This site on cytochrome P460 from Chitinophaga poses a mixed chemical problem. Its strands expose greasy valine, methionine and aromatic side chains among charged residues and backbone groups, so a binder has to cover the former while leaving the latter with partners or water.

Target sequence: MNKMIIWCMPALLLCLQYCQPGTKVLPSPNGIEYMPEYKTWQVVNVEHRTDNKTIRVIYGNPIAVKAIHSKHTKPWPEGTILAKAVFDAIVDSTGMYTPGAFQQVMFMVKDSQRYSQTLGWGWARWKGADLSPYGKNATFTNECTGCHRPQKDKDYVFTDPKLIY

Starting minibinder, 88 residues: EKKRVDLFIEVDDDDDDDNSKFLIRIQYGDDDDSSIMIGIYKLDKDGNPKLVFKFVISGNIDDLLKELSKNLDKDEAKAIFKKLKKIL

Backbone model:
């Protein structure tokens, strides 16, 4: 009786230790870490994209929020982080577009020295509820710069930020 | 094109350090339709919008606070009503 309890205790402890480390979200291939604290940041914009049926909630870190209030976003200051949480846009029975399932979160990290090769921005994306990092290797950012390059006059951010109260 | 307004509101929670976060989506009818569709979504801990309720009004707000109060606590309903009153 007591010997069986001793054998079960070590196995239970190992299982608990093994399960806990598995909650870490892997970094983007370019070395940017997932930043779950973005959910506590100020929402600075909401976008509705009808072409791909998404609703997007954009967060700004404290540096971004300060820059928006002072209207100093062209260019965005060093250390600015923008997080875009993307949800399905679904049409309900009343014809209203409503946010559905979470699709992904995308980050833009302003560091002109570190990210000189990618327009002064570090780009990172995590997909699905399991938060899988996007990209096979660091060159995935060529997709990001390809779409964002035409927005040079907005420091490569597609929309002007608005504070939503 | 159809007219849409999105609002974001944080409401202080007296019992908690975390504020309640709401996304409010307003969709206006076309020129011949004076209806206004309003969806109220609360962001959960993971930042996912969850529908609290939705309703349609015909260009006035007489019952808005009453409808908000059915589905939200008093402080939340008042904060959202104050923001909507400015827009509508």
């Amino acid at each position: 009786m007591n010997k069986m309890i001793i054998w079960c205790m070590p196995a239970l402890l190992l299982c608990l230790q093994y399960c806990q480390p598995g909650t870490k979200v892997l970094p983007s291939p370019n070395g940017i870490e997932y930043m779950p604290e973005y959910k506590t940041w100020q929402v600075v914009n909401v976008e509705h994209r009808t072409d791909n049926k998404t609703i997007r909630v954009i967060y700004g870190n404290p540096i971004a929020v300060k820059a928006i209030h002072s209207k100093h976003t062209k260019p965005w200051p060093e250390g600015t982080i923008l997080a875009k949480a993307v949800f399905d846009a679904i049409v309900d029975s009343t014809g209203m577009y409503t946010p559905g399932a979470f699709q992904q979160v995308m980050f833009m990290v302003k560091d002109s020295q570190r990210y000189s090769q990618t327009l002064g921005w570090g780009w990172a994306r995590w997909k699905g509820a399991d938060l899988s990092p996007y990209g096979k290797n660091a060159t995935f950012t060529n997709e990001c710069t390809g779409c964002h390059r035409p927005q040079k006059d907005k420091d490569y951010v597609f929309t002007d930020p608005k504070l939503i109260y | 094109e159809k007219k849409r307004v999105d609002l974001f509101i944080e409401v202080d929670d007296d019992d908690d350090d975390d504020n309640s976060k709401f996304l409010i989506r307003i969709q206006y009818g076309d020129d011949d339709d004076s209806s206004i569709m309003i969806g109220i979504y609360k962001l959960d801990k993971d930042g996912n919008p969850k529908l609290v309720f939705k309703f349609v009004i015909s260009g006035n707000i007489d019952d808005l606070l009453k409808e908000l109060s059915k589905n939200l606590d008093k402080d939340e309903a008042k904060a959202i009503f104050k923001k909507l009153k400015k827009i509508l």

All structures and outcomes here are computed, not measured, and shifts in binding express how a prediction rates each variant's interface. The starting binder lays a four-stranded sheet across target Val43, Val46, Met96 and Pro99, with salt bridges to target Lys39 and Asp92. Each design changes the binder's parent sequence, the best one so far.

K2E/I9F/Q27M/I38V is expected to be a weaker binder. Binder Gln27, on strand 2, had hydrogen-bonded to the backbone of target Gly95 and rested on Met96; the other positions had little contact. Methionine cannot donate that bond, but with no reliable pose for the variant, the cause is uncertain.

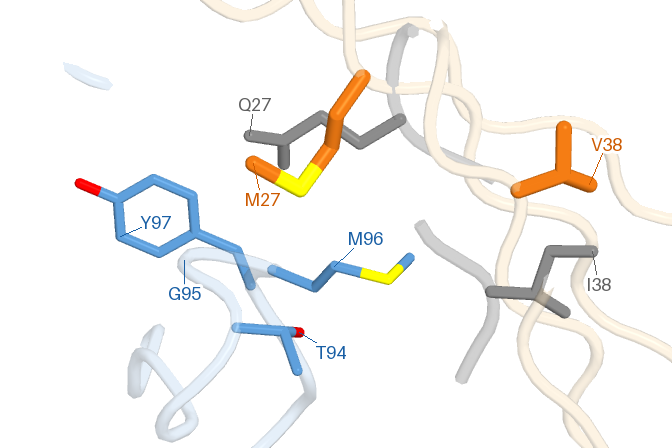
Q27M and I38V near target Gly95 and Met96, with old side chains gray, new ones orange and target residues blue. Only one of the repeated predictions is pictured each time, with dashes for its possible hydrogen bonds; the text counts only contacts that most of the models share.

For L23F/K45R/K54M/K83M, the prediction is a weaker binder with no settled placement. Methionine at binder position 54, on strand 4, removes the charge that paired with target Asp92, while phenylalanine adds bulk where binder Leu23 met target Val46. Either could hurt.

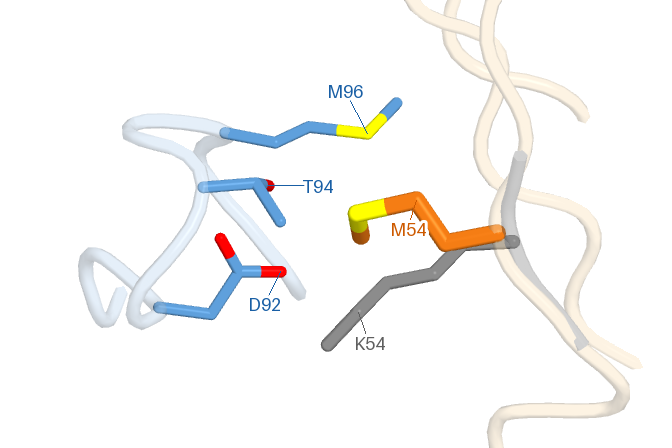
K54M laid onto the earlier pose, beside target Asp92, Thr94 and Met96.

K21F/K83E is also expected to bind more weakly, and its pose is unresolved. Phenylalanine cannot reproduce the hydrogen bond from binder Lys21 to the backbone of target Lys39. Glutamate reverses the charge on helix 2, where binder Lys83 lay against target Tyr165.

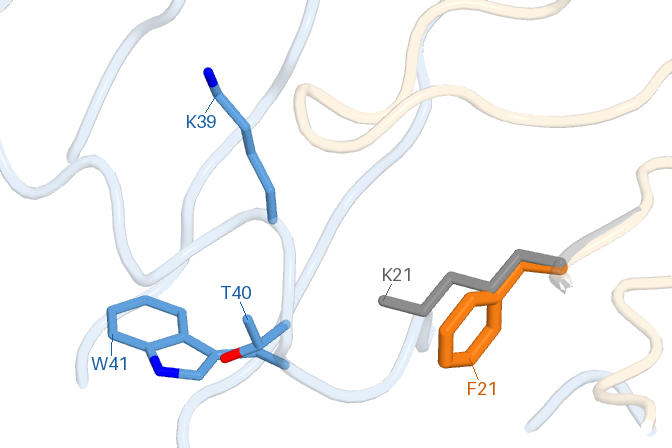
K21F laid onto the earlier pose, near target Lys39, Thr40 and Trp41.

A weaker binder is the forecast for K2R/R4M/L23M/K83L. Binder Arg4, in a loop, had hydrogen-bonded to target His48, and methionine offers no equivalent. Contacts with target Val46 and Tyr165 are exposed to change too, and no dependable complex emerges to separate the effects.

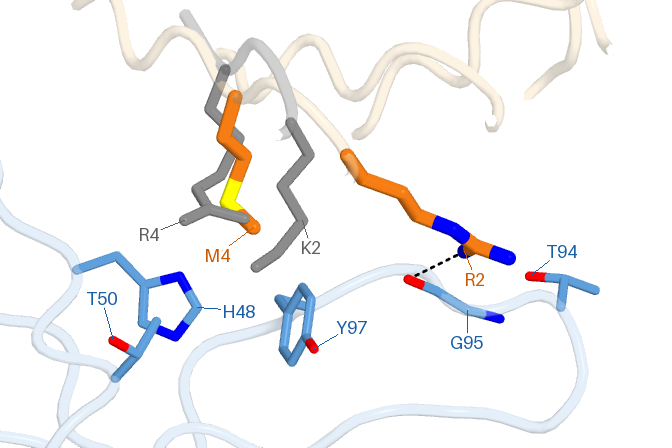
R4M and K2R near target His48, Thr50 and Tyr97.

E10F/Y41W/G47A/L65K is expected to be a stronger binder and becomes the parent sequence. On strand 3, binder Trp41 gives up tyrosine's hydrogen bond to target Thr98 but spreads over Met96 as well as Thr98 and Pro99. The broader ring plausibly suits this largely nonpolar patch, though the gain belongs to the whole set. Binder Phe10 and Lys65 find no lasting partner, and Ala47 only grazes target Lys39. The pose moves, bringing binder Leu7 and Ile9 against the target in place of Asp6 and Phe8.

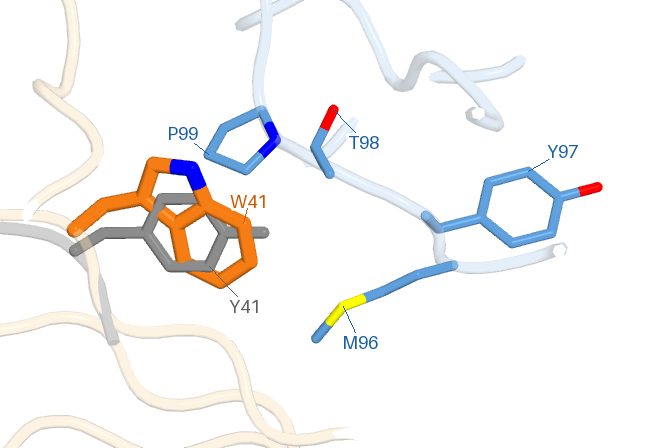
Y41W beside target Met96, Thr98 and Pro99.

With L7Y/I38M/W41F/P49L, a much weaker binder is expected, and no clear pose remains. Phenylalanine shrinks the ring at binder position 41, and leucine replaces the compact Pro49 that sat on target Phe87 and Pro99. Tyrosine also enlarges binder Leu7 beside target Val46, so several fits may be spoiled together.

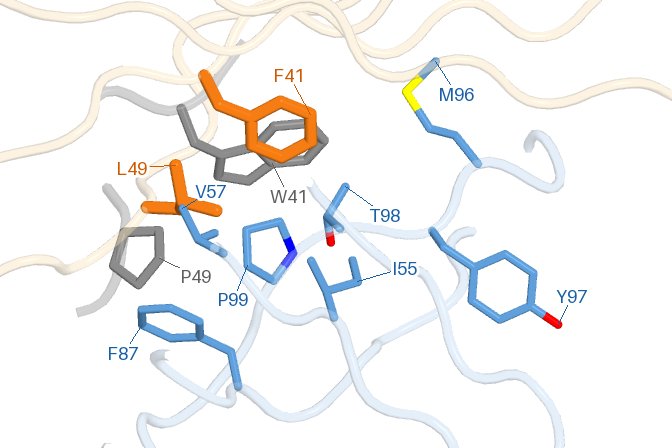
W41F and P49L near target Phe87, Met96 and Pro99.

L43I/D44E is predicted to be a far weaker binder, without a trustworthy placement. On strand 3, binder Leu43 only brushed target Val57 and Tyr59, and binder Asp44 hardly reached target Lys39. Such light contacts do not explain the loss from two conservative changes.

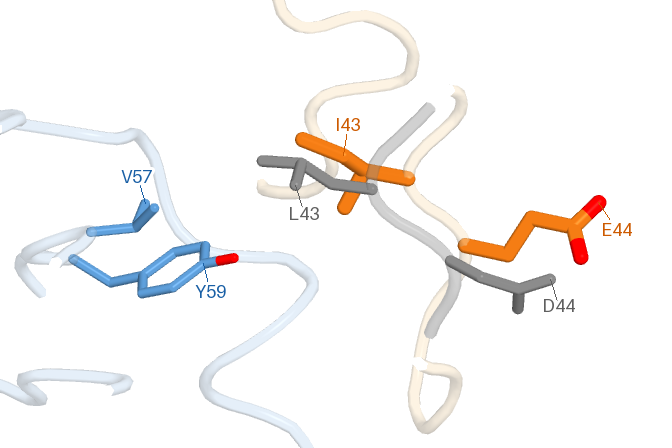
L43I and D44E laid onto the earlier pose, near target Val57 and Tyr59.

Q27E/P49M should be a much weaker binder, according to the prediction, which leaves its position uncertain. Binder Gln27 had bonded to the backbone of target Gly95 and Tyr97, and glutamate lacks its donor group. Methionine puts a long, flexible chain where binder Pro49 fitted against target Phe87 and Pro99.

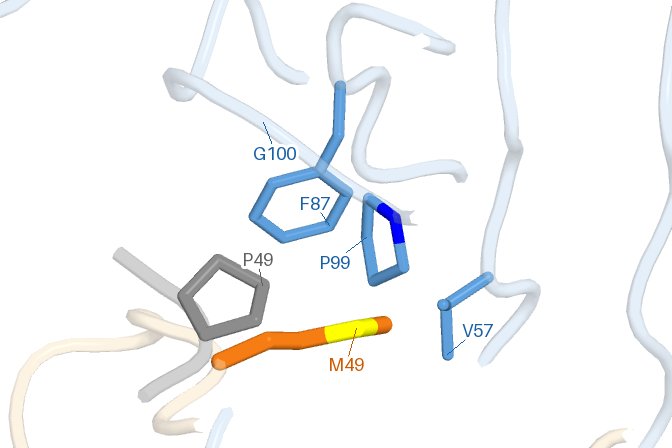
P49M near target Val57, Phe87 and Pro99.

D12N/Q27I is expected to be a much stronger binder, and both changes enter the parent sequence. Binder Asp12, on strand 1, had no consistent contact; Asn12 lies against target Gln42 and Val43 and hydrogen-bonds to the Val43 backbone. A neutral amide, able to donate and accept, may sit there more easily than a charge. Binder Ile27 trades glutamine's backbone bonds for nonpolar contact with target Met96, so those bonds are dispensable here. The pose shifts again: binder Leu7 and Ile9 withdraw, Phe8 covers target Val46, Glu47 and His48, and Phe10 now reaches target Val43, Val44, Asn45 and Lys162.

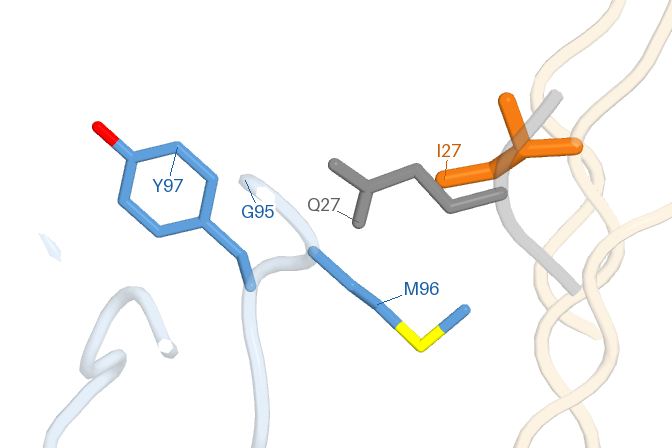
Q27I beside target Gly95, Met96 and Tyr97.

The expectation for F10Y/L23A/L43K/A47M is a far weaker binder with no credible pose. Alanine strips most of binder Leu23's cover from target Val46 and Val57. Tyrosine adds a hydroxyl to the packed Phe10 ring, lysine brings charge beside target Tyr59, and methionine adds bulk by target Lys39. No single culprit can be identified.

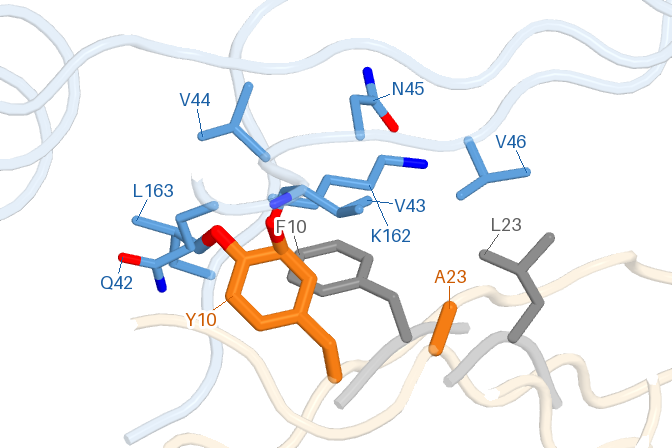
F10Y and L23A near target Val43, Val46 and Lys162.

F8N/F10W/K45E/D46M likewise is expected to be a much weaker binder, and cannot be placed with confidence. Both phenylalanines on strand 1 are replaced, one by a small polar group and one by a larger ring. The binder's loop also loses Asp46, the salt-bridge partner of target Lys39.

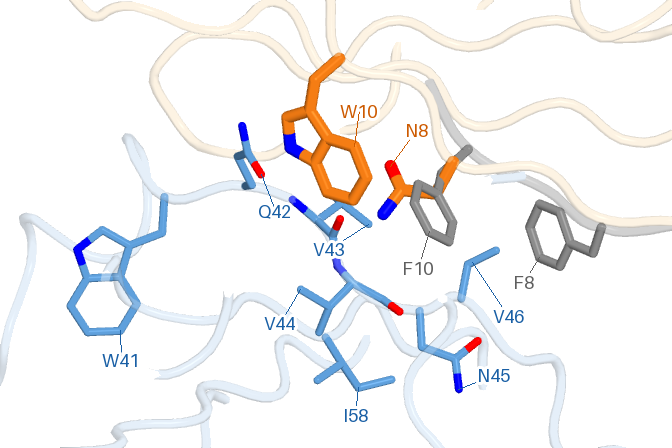
F10W and F8N laid onto the earlier pose, along target Trp41 to Val46.

F8L/F10Y/L23M/R25V is predicted to make a far weaker binder. Binder Leu8 loses steady contact and Tyr10 merely skims target Ile164, while Leu7 and Ile9 return in a shifted pose. Binder Met23 still meets target Val46, but Val25 cannot make arginine's hydrogen bonds to target His48 and the Tyr97 backbone. Binder Asn12 loses its hold too, suggesting that these contacts depend on one another.

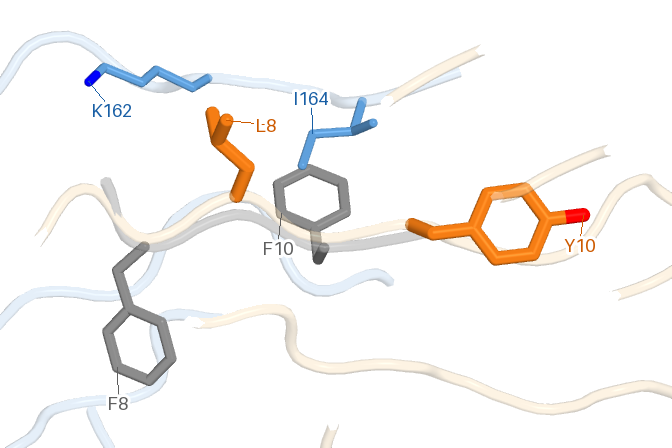
F10Y and F8L near target Lys162 and Ile164, with the old binder laid onto the new pose.

From F10E/G39A/L43I/F55V, a much weaker binder is expected. Glutamate at binder position 10 scarcely reaches target Gln42, abandoning the ring's patch, and binder Phe8 slips from target Val46 to Val43. Binder Ile43 loosens against target Tyr59, and Val55 stays clear of the target. New contact between binder Ala39 and target Met96 apparently cannot compensate.

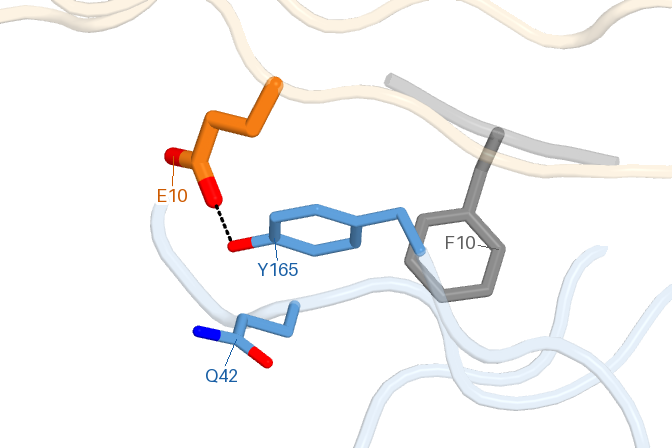
F10E near target Gln42 and Tyr165, with the old binder laid onto the new pose.

K45V/D46E/P49T/K54L comes out as a far weaker predicted binder, with no firm pose. Leucine removes binder Lys54's bridge to target Asp92, and glutamate lengthens the acid paired with target Lys39. Threonine, like the earlier replacements for binder Pro49, lacks the rigid ring that met target Phe87.

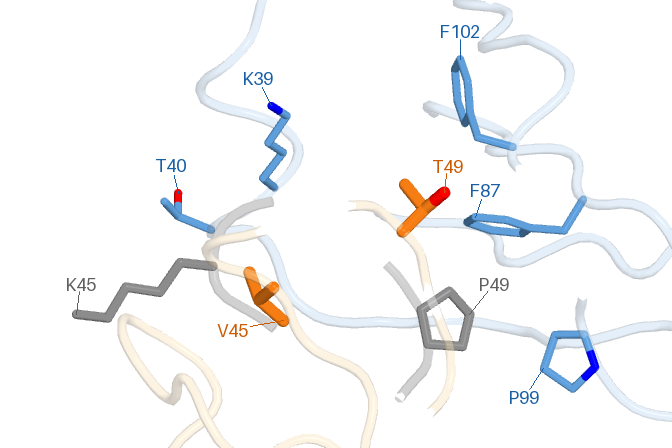
P49T and K45V laid onto the earlier pose, near target Lys39, Phe87 and Pro99.

F8N/K21W is expected to be a much weaker binder. Binder Asn8 touches target Val43 instead of the Val46 patch. Binder Trp21 leans on target Gln42 and Val43 but forfeits lysine's bond to the Lys39 backbone. Binder Asn12 loses target Val43, perhaps crowded out by the new ring.

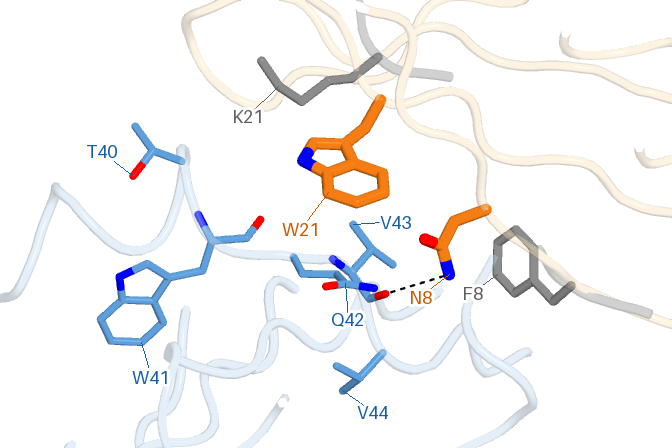
F8N and K21W along target Thr40 to Val44, with the old binder laid onto the new pose.

For M37R/N48L, too, the forecast is a far weaker binder. Binder Arg37, on strand 3, bonds to the backbone of target Thr94 but gives up methionine's packing on Thr94 and Met96. Binder Leu48 gains target Phe87 and Phe102, yet Trp41 leaves target Met96 and Asp14 loses target Gln42. Uncovering Met96 may outweigh the gains.

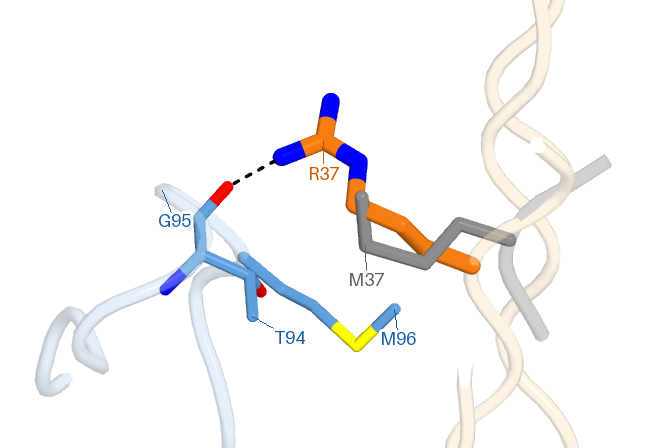
M37R beside target Thr94, Gly95 and Met96.

F10L/D14G is expected to be a much weaker binder. Binder Leu10 makes only glancing contact with target Ile164, and glycine deletes the loop's hydrogen bond to target Gln42. Binder Phe8 again yields target Val46 to Leu7 and Ile9. A greasy side chain at position 10 seems insufficient, although the loop change could share the blame.

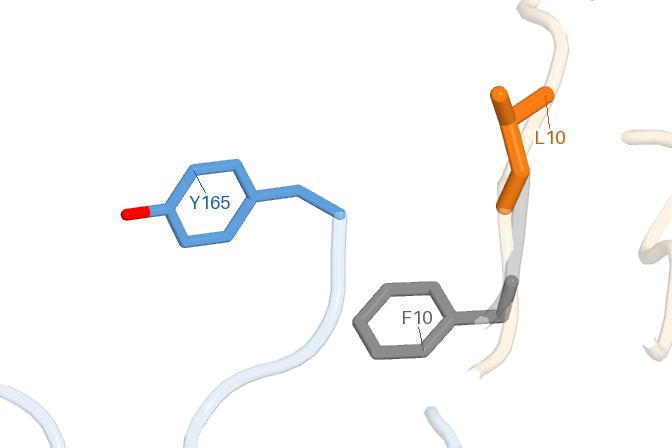
F10L near target Tyr165, with the old binder laid onto the new pose.

The best design carries E10F/D12N/Q27I/Y41W/G47A/L65K. It has a confidently modelled interface and is expected to be a much stronger binder than the start.

Final sequence: EKKRVDLFIFVNDDDDDDNSKFLIRIIYGDDDDSSIMIGIWKLDKDANPKLVFKFVISGNIDDLKKELSKNLDKDEAKAIFKKLKKIL

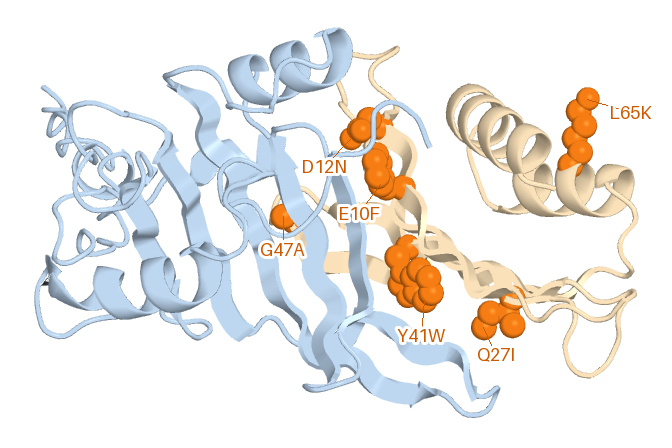
The final complex, with the target pale blue, the binder pale orange and side chains that differ from the start as orange spheres.

The predictions favor covering two largely nonpolar regions of this target. Along target Val43 to His48, they favor phenylalanines at binder positions 8 and 10, leucine at 23 and a neutral amide at 12. Around target Met96, Pro99 and Phe87, they favor binder Ile27, Met37, a broad ring at 41 and a compact proline at 49. Polar partners complete the preferred interface: binder Arg25 for target His48 and Tyr97, Asp14 for target Gln42, Lys21 and Asp46 for target Lys39, and Lys54 for target Asp92.

The predictions discourage replacing either phenylalanine or the proline, putting charge beside target Met96, and exchanging those polar partners for greasy groups. Every design combines several changes, so these preferences are inferences about individual positions.